Mutations in an antibody Fv directed against MoaD

The target is the bacterial molybdopterin synthase subunit MoaD: MTAMVHIHLVHRQHTDGNKTVEVNGDTVGRALADLIRQYPAMEKELFDKKGGLHGHIEIYLNAESAFPGELEKPVAPGDDIQIITFLAGG

The starting Fv, with heavy and light chains each numbered sequentially: VH: EVQLQQSGAELVKPGASVKLSCKASGYSLNDSFIYWVKQRPGQGPEWIGEIGYNKVIAKFNEKFKSKATLTVDKSSSTAYIQLSSLTSEDSAVYYCSSFWWDTETNEAINYWGQGTTLTVSS VL: DVVMTQTPKFLLVSAGDRVTITCKASQSVFNDVAWYQQKPGQSPKLLIYYASIRYTGVPDRFTGSGYGTDFTFTISAVQAEDLAVYFCQQDAQNPVTFGGGTKLEIK

In silico complex, binder last:
């Protein structure tokens, strides 16, 4: 069963312009791994060299923040995952 | 200086086709998308579609799918929109726009062309 | 298609006034909302993206807020140079859709 990852504008150049991507995975971490399997360039966008989410990446699961412990949060079929990039304001 | 330079105004007859251009200068479009927007006087813009510059993949508003064809010429850094079977409903200003994330500056980058006025008149 | 219902359609204000413009989306667009300014005879210029982030070079009197379906754009103290039409735009799903616009005039 699949979940949907919503791709914000800042990352869409890495997903061929697709605004949503269907993913498999029963946790946020596994869902994001499936996203990266489909679009490898997303790995450096989401994860630092140590394998942790970049500090400027926020994950929302069904419109609620997944912080803290984002990657372990359970994902059910039909769930929505939104990747939001925190941007330093100018 | 970065610019999106669009082709000049067009006056055409109903039933004809027209091809409008949008040339980028001053930066590389390799990872960006060119968006096309129709705007009639006193109305909000309508998104026609977009085309990826590096991976030439077009996506369309269904409303415009049979009306518009989007292409790119990488060697000249130019995107094109061709509008077919023109009617007075197609009279509008047409804009191209580019919107992408610059990882070096950590900023969103947005450019708009100056617009091309298309007049379809009997 | 996501409908962006923008209000008001027209504002006539004095310099220094606070201006508030709203957009309501027909379904959730998360924070994938932008606000544009279009001065007479010019192409649109991006002011706000991600619902609340000012584009580079945009003065801090322009602010945006919202998540989901209800979005607000504010000019804290209008200046004469702010005479323009303002549009919201959702980019959460295709087709990209815009609000109908708000024409701002300064008396």
């Amino acid at each position: 069963m699949t979940a949907m990852v919503h791709i914000h504008l800042v990352h869409r150049q890495h997903t061929d312009g697709n605004k949503t991507v269907e993913v498999n995975g029963d946790t946020v971490g596994r869902a994001l791994a499936d996203l990266i399997r489909q679009y490898p360039a997303m790995e450096k966008e989401l994860f630092d060299k140590k394998g942790g989410l970049h500090g400027h990446i926020e994950i929302y699961l069904n419109a609620e923040s997944a912080f803290p412990g984002e990657l372990e949060k359970p994902v059910a079929p039909g769930d929505d995952i939104q990747i939001i990039t925190f941007l330093a304001g100018g | 200086e970065v610019q999106l330079q669009q082709s000049g105004a067009e006056l055409v007859k109903p039933g004809a086709s027209v091809k409008l251009s949008c040339k980028a200068s001053g930066y590389s479009l390799n990872d960006s998308f060119i968006y096309w927007v129709k705007q009639r006087p006193g109305q909000g813009p309508e998104w026609i579609g977009e085309i990826g510059y590096n991976k030439v993949i077009a996506k369309f508003n269904e409303k415009f799918k049979s009306k518009a064809t989007l292409t790119v010429d990488k060697s000249s850094s130019t995107a094109y929109i061709q509008l077919s079977s023109l009617t007075s409903e197609d009279s509008a200003v047409y804009y191209c726009s580019s919107f992408w994330w610059d990882t070096e500056t950590n900023e969103a980058i947005n450019y708009w062309g100056q617009g091309t006025t298309l007049t379809v008149s009997s | 298609d996501v409908v962006m219902t923008q209000t008001p359609k027209f504002l006539l204000v004095s310099a220094g006034d606070r201006v508030t413009i709203t957009c309501k989306a027909s379904q959730s667009v998360f924070n994938d909302v932008a606000w544009y300014q279009q001065k007479p005879g010019q192409s649109p210029k991006l002011l706000i993206y991600y619902a609340s982030i000012r584009y580079t070079g945009v003065p801090d009197r322009f602010t945006g807020s919202g998540y989901g379906t209800d979005f607000t754009f504010t000019i804290s103290a209008v200046q004469a140079e702010d005479l323009a039409v303002y549009f919201c735009q959702q980019d959460a799903q295709n087709p990209v859709t815009f609000g109908g616009g708000t024409k701002l005039e300064i008396k």

All structures and mutation effects described here are computational predictions, and none has been measured experimentally.

1. With light F30N and D32Y, predicted affinity is much lower than for the starting design, which remains the incumbent. In that design, light Phe30 rests against target His6 and Gln82, while light Asp32 contacts target His8 and forms a salt bridge with target Arg12. The mutant cannot be placed reliably. Losing a hydrophobic contact and a charge pair from CDR-L1 plausibly explains the result, although their shares cannot be separated.

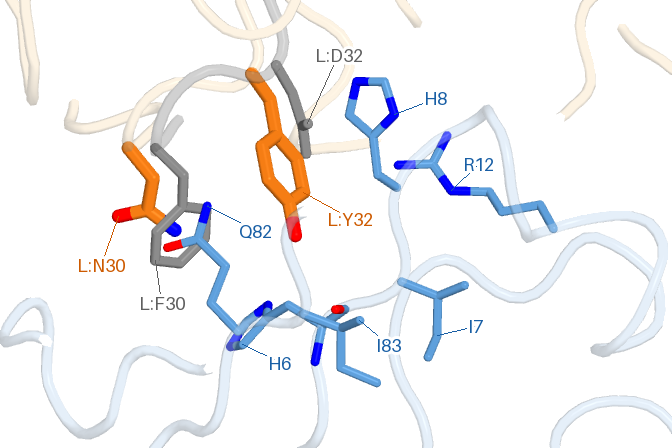
Light F30N and D32Y near target His6, His8, Arg12 and Gln82, with old side chains gray, new ones orange and target residues blue. In every panel, a dashed line is a polar contact in that particular model; the text goes by what most predictions agree on, which may be fewer bonds.

2. The design carrying light F30H and N31G is less likely to bind, by the model, and is discarded. It puts a more polar ring in the position facing target His6 and Gln82, and removes the light Asn31 side chain, a hydrogen-bond partner of that glutamine. No dependable pose emerges, so weakened contact with these target strands is an inference.

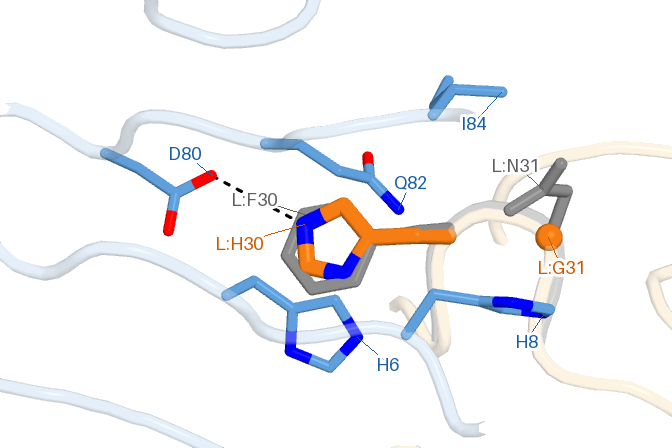
Light F30H and N31G beside target His6, Asp80 and Gln82.

3. Light Y50H with D91E leaves predicted affinity about the same, and the incumbent stays. Light His50 keeps the tyrosine's hydrogen bond and packing with target His8 but no longer reaches target Val10 or Leu87. Light Glu91 gives up the aspartate's salt bridges to target Arg12 and Lys19, yet makes backbone hydrogen bonds with both and touches target Leu9. The new contacts may offset the lost ones.

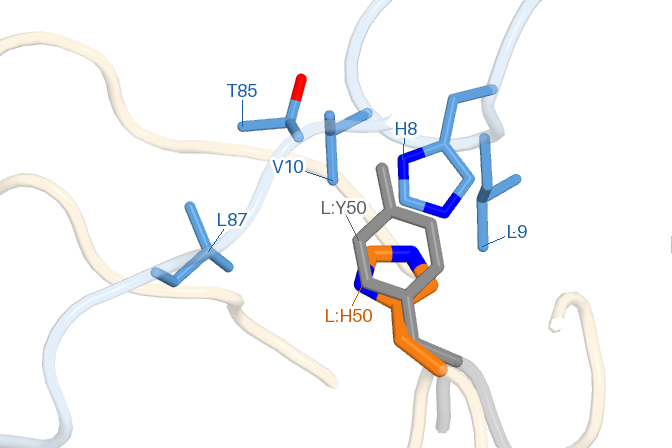
Light Y50H with target His8, Val10 and Leu87.

4. When light F30N is paired with light A92I, predicted affinity falls, and neither is kept. Light Ala92 in CDR-L3 only grazes target Arg12 and Lys19, and the mutant's placement is uncertain. Isoleucine may crowd those residues, or asparagine may poorly replace the phenyl ring against target His6 and Gln82.

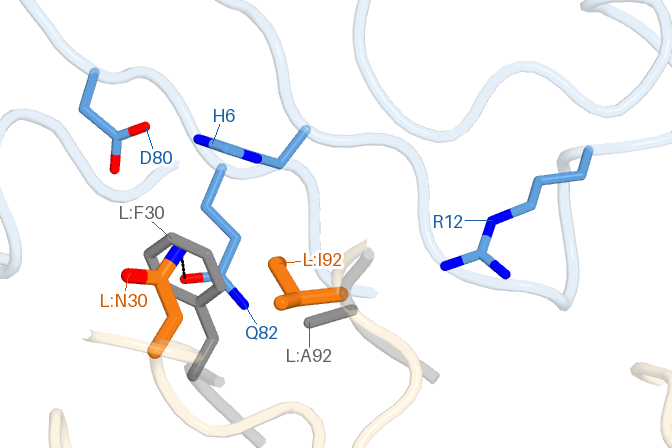
Light F30N and A92I with target His6, Arg12 and Gln82.

5. Light N94Y alone lowers predicted affinity and is set aside. In the incumbent, light Asn94 of CDR-L3 lies against target Lys19 and hydrogen-bonds to it. The tyrosine design has no trustworthy pose, but a large aromatic side chain probably cannot reproduce the close polar contact of the short amide.

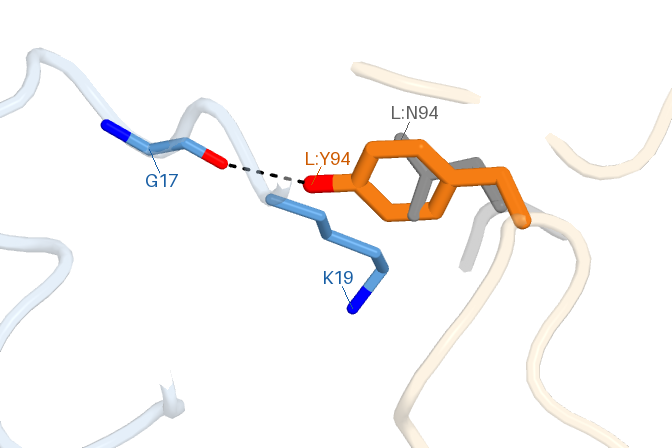
Light N94Y near target Gly17 and Lys19.

6. Light Y49E with D91R makes the Fv far less likely to bind, by the model, and the incumbent stands. Light Tyr49, a framework residue, contacts target Leu87, a nonpolar partner ill suited to glutamate. Arginine at light 91 reverses the charge facing target Arg12 and Lys19. Repulsion is a reasonable explanation, though no reliable structure is available to check it.

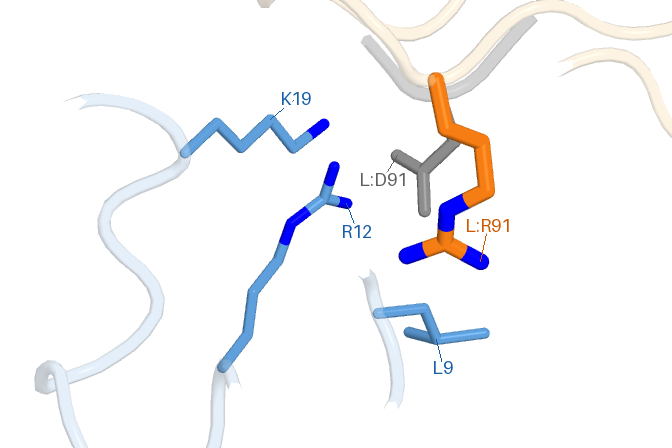
Light D91R, superimposed on the earlier design's pose, with target Leu9, Arg12 and Lys19.

7. For light D32Y combined with light R54Y, predicted affinity falls steeply, and the pair is dropped. Light Arg54 in CDR-L2 scarcely reaches target Gly90, whereas light Asp32 pairs with target Arg12. The binding geometry is unresolved, but both designs containing D32Y fare very poorly, which suggests that the lost carboxylate matters.

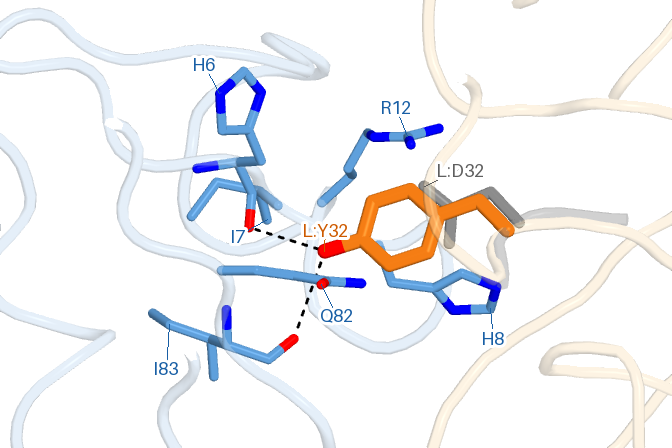
Light D32Y among target His6, His8, Arg12 and Gln82.

8. Predicted affinity is essentially unchanged by heavy E50D, which is not adopted. Heavy Glu50 in CDR-H2 only brushes target Gly17, and the shorter aspartate makes no consistent contact. Nearby, heavy Lys59 trades a hydrogen bond to the backbone of target Asp16 for one to target Asn18, apparently an even exchange.

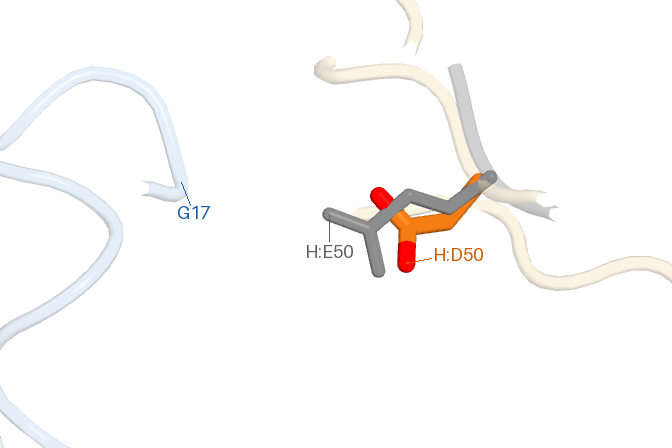
Heavy E50D and target Gly17.

9. With heavy G52L and N54S, predicted affinity rises, and this design becomes the incumbent. Neither original CDR-H2 residue contacts the target consistently. Heavy Leu52 now lies against target Gln13 and Asp16, while heavy Ser54 still lacks a steady partner. Heavy Phe33 loses contact with target Asp16, and heavy Lys59 makes the same exchange as in design 8. Added packing by leucine is the likelier source of the gain, but the mutations are not tested apart.

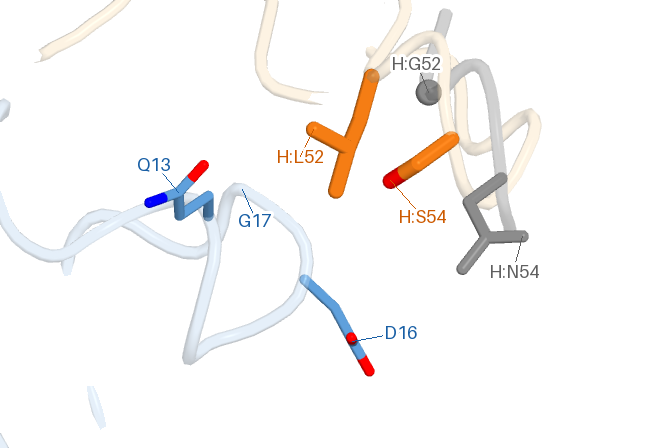
Heavy G52L and N54S near target Gln13, Asp16 and Gly17.

10. The design with heavy F99W and light Y50H is about as likely to bind as the new incumbent, by the model, and is not retained. Tryptophan at heavy 99 in CDR-H3 contacts target Leu9, as phenylalanine does. Light His50 packs and hydrogen-bonds with target His8 but loses the tyrosine's contacts with target Val10 and Leu87. Gains elsewhere, including a salt bridge from heavy Glu50 to target Lys19, may compensate.

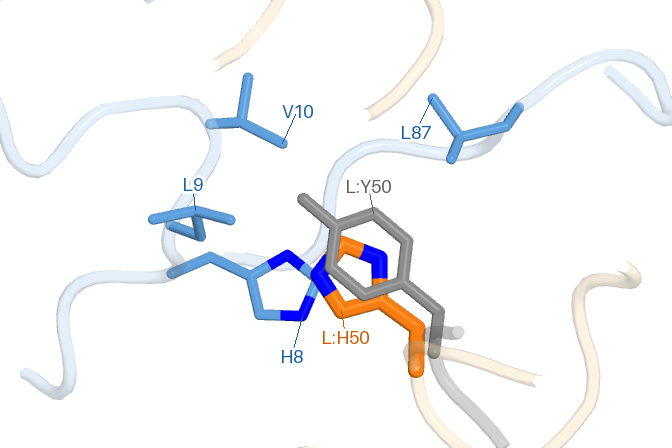
Light Y50H beside target His8, Leu9, Val10 and Leu87.

11. Heavy F33H gives higher predicted affinity and is carried forward. Phenylalanine at this CDR-H1 position touches target Arg12, Gln13 and Gly17, while histidine retains only the arginine. Around it, heavy Glu50 gains a salt bridge to target Lys19, heavy Lys55 a hydrogen bond to the backbone of target Gln13, and heavy Trp101 contact with target His8. Light Asp32 loses a hydrogen bond to target His8, and light Tyr50 its packing against target Val10. The smaller, polar ring may help by letting its neighbours settle against the target.

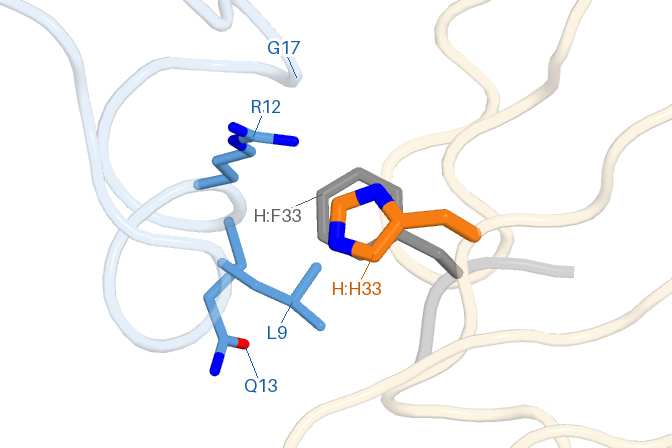
Heavy F33H with target Arg12, Gln13 and Gly17.

12. After heavy L52K and light S28R, predicted affinity is much lower, so design 11 remains the incumbent. Light Ser28 has only marginal contact with target Asp80, while heavy Leu52 covers target Gln13 and Asp16. Each new positive charge might seem suited to the nearby aspartate, yet no convincing complex results. Loss of the leucine's packing is one possible cause.

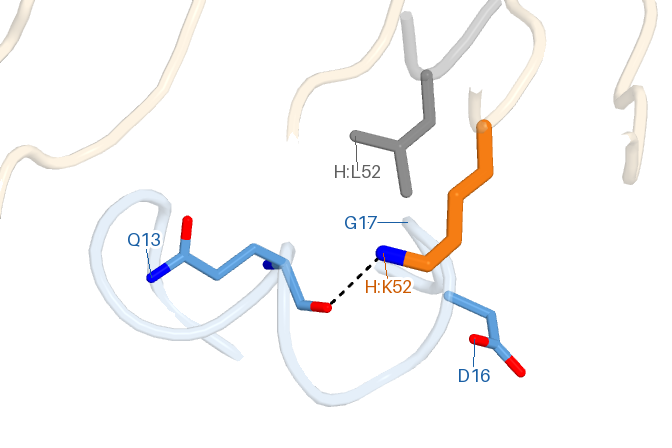
Heavy L52K near target Gln13, Asp16 and Gly17.

13. Heavy E50K together with light D91N is far less likely to bind, by the model, and is rejected. In the incumbent, both acids form salt bridges with target Lys19, and light Asp91 also pairs with target Arg12. Although the mutant's pose is uncertain, reversing one charge and neutralizing the other probably leaves this basic patch poorly matched.

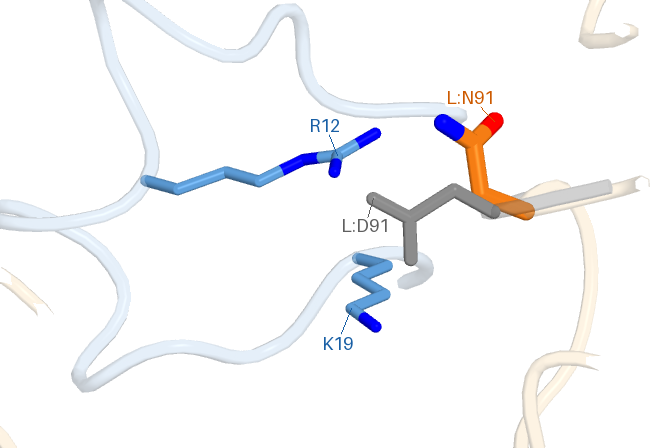
Light D91N, superimposed on the earlier design's pose, with target Arg12 and Lys19.

14. With heavy L52F alone, predicted affinity falls, and leucine is kept. Phenylalanine contacts the same target residues, Gln13 and Asp16, so the contacts do not explain the difference. A branched aliphatic side chain may simply fit this surface better than a rigid ring.

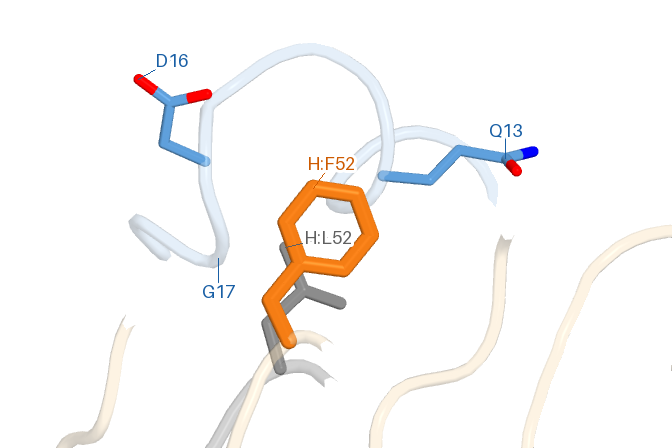
Heavy L52F beside target Gln13, Asp16 and Gly17.

15. Heavy F99K and W101L leave predicted affinity roughly level, and the incumbent is unchanged. Heavy Lys99 hardly reaches target Leu9. Heavy Leu101 loses the tryptophan's contact with target His8 but still covers target Leu9, Val10 and Leu87. Preserving that hydrophobic coverage may be why CDR-H3 tolerates the pair.

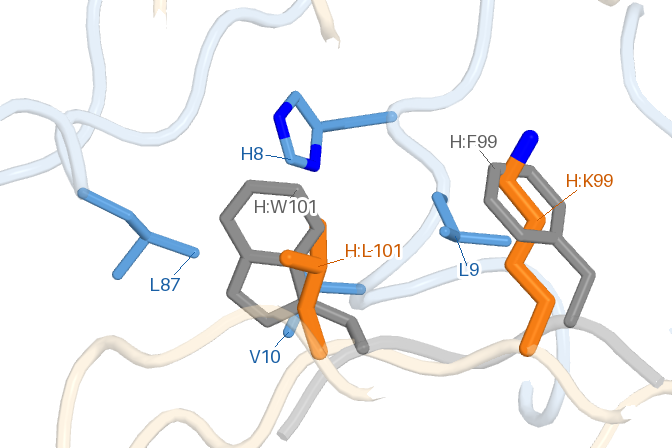
Heavy F99K and W101L with target His8, Leu9, Val10 and Leu87.

16. On introducing heavy F99R and light F30L, predicted affinity rises, and both pass into the incumbent. Heavy Arg99 maintains packing against target Leu9. Light Leu30 keeps contact with target His6 and Gln82 but not Asp80, and unlike the asparagine and histidine tried there, it is nonpolar. Light Asp32 loses its contacts with target His6, and light Asp91 its packing against target Lys19. No new contact accounts for the improvement, and neither mutation can be credited alone.

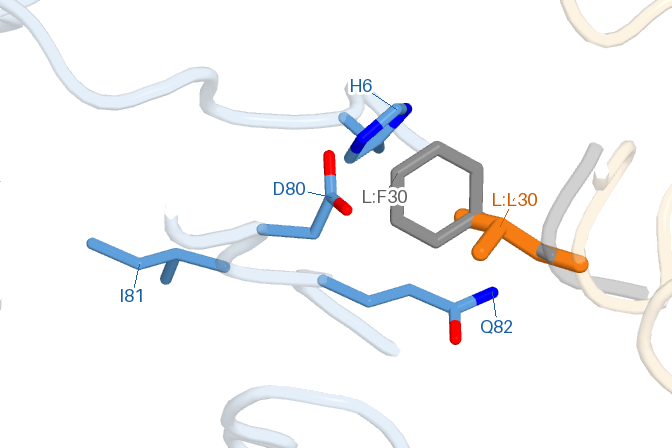
Light F30L near target His6, Asp80 and Gln82.

17. Light D91Q by itself sharply lowers predicted affinity, and aspartate is retained. Light Asp91 forms salt bridges with target Arg12 and Lys19, along with a backbone hydrogen bond to the arginine. The glutamine design cannot be positioned with confidence. Because the similarly sized glutamate is tolerated in design 3, even without those salt bridges, negative charge appears to matter more here than exact geometry.

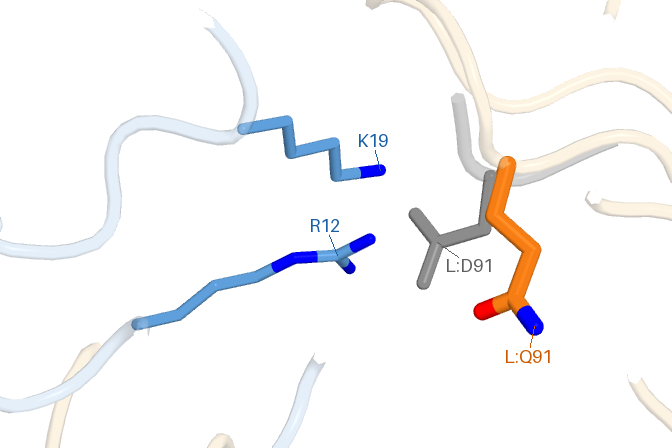
Light D91Q with target Arg12 and Lys19.

18. With heavy W101L and light N94D, predicted affinity is much lower, and the incumbent holds. Heavy Leu101 touches target Val10 and Leu87 but loses target His8 and Leu9. Light Asp94 gains a salt bridge to target Lys19 as heavy Glu50 loses its own, and heavy Lys59 loses contacts with target Gly17 and Asn18. New packing elsewhere, such as light Tyr49 against target Leu87, evidently does not compensate. Since heavy W101L is tolerated in design 15, the loss may stem from light N94D or from the leucine's changed surroundings.

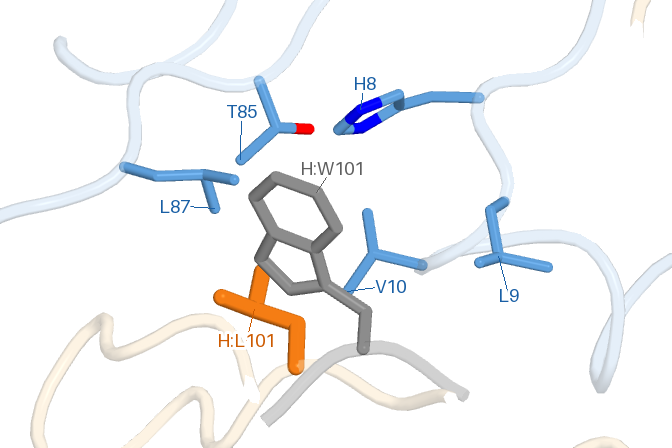
Heavy W101L among target His8, Leu9, Val10 and Leu87.

The best design overall is design 16, which carries heavy F33H, G52L, N54S and F99R together with light F30L. Its modelled interface is confident, and its predicted affinity is much higher than that of the starting Fv.

Its sequence: VH: EVQLQQSGAELVKPGASVKLSCKASGYSLNDSHIYWVKQRPGQGPEWIGEILYSKVIAKFNEKFKSKATLTVDKSSSTAYIQLSSLTSEDSAVYYCSSRWWDTETNEAINYWGQGTTLTVSS VL: DVVMTQTPKFLLVSAGDRVTITCKASQSVLNDVAWYQQKPGQSPKLLIYYASIRYTGVPDRFTGSGYGTDFTFTISAVQAEDLAVYFCQQDAQNPVTFGGGTKLEIK

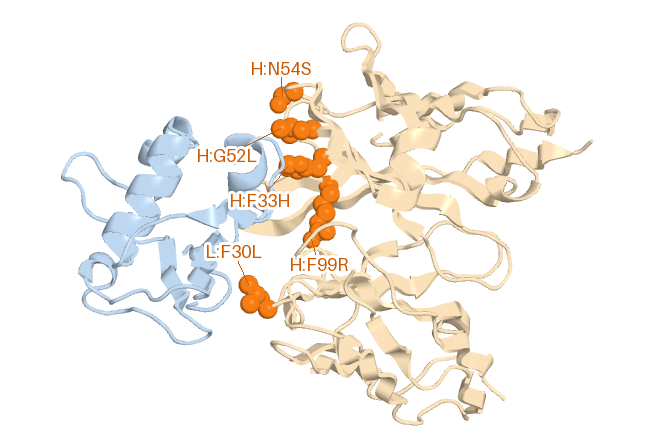
The whole final complex, with the target pale blue, the Fv pale orange and side chains that differ from the start as orange spheres.

Against this target, the predictions favor acidic side chains around target Arg12 and Lys19, supplied by light Asp32, light Asp91 and heavy Glu50, with neutral light Asn94 alongside. They favor hydrophobic cover for target His8, Leu9, Val10 and Leu87 from heavy Trp101 and light Tyr50, although smaller residues are sometimes tolerated there, and heavy 99 accepts aromatic or long basic side chains. Along the target stretch from Arg12 to Asn18, the preferred arrangement has histidine at heavy 33 and leucine at heavy 52, with polar contacts from heavy Lys55 and Lys59. Near target His6 and Gln82, it has a nonpolar residue at light 30 and hydrogen bonds from light Asn31 and Tyr67. The predictions argue most directly against losing the charge at light 91 and against bulky rings at heavy 52 or light 94. Paired mutations also disfavor tyrosine at light 32, polar residues at light 30, aspartate at light 94 and lysine at heavy 50 or 52.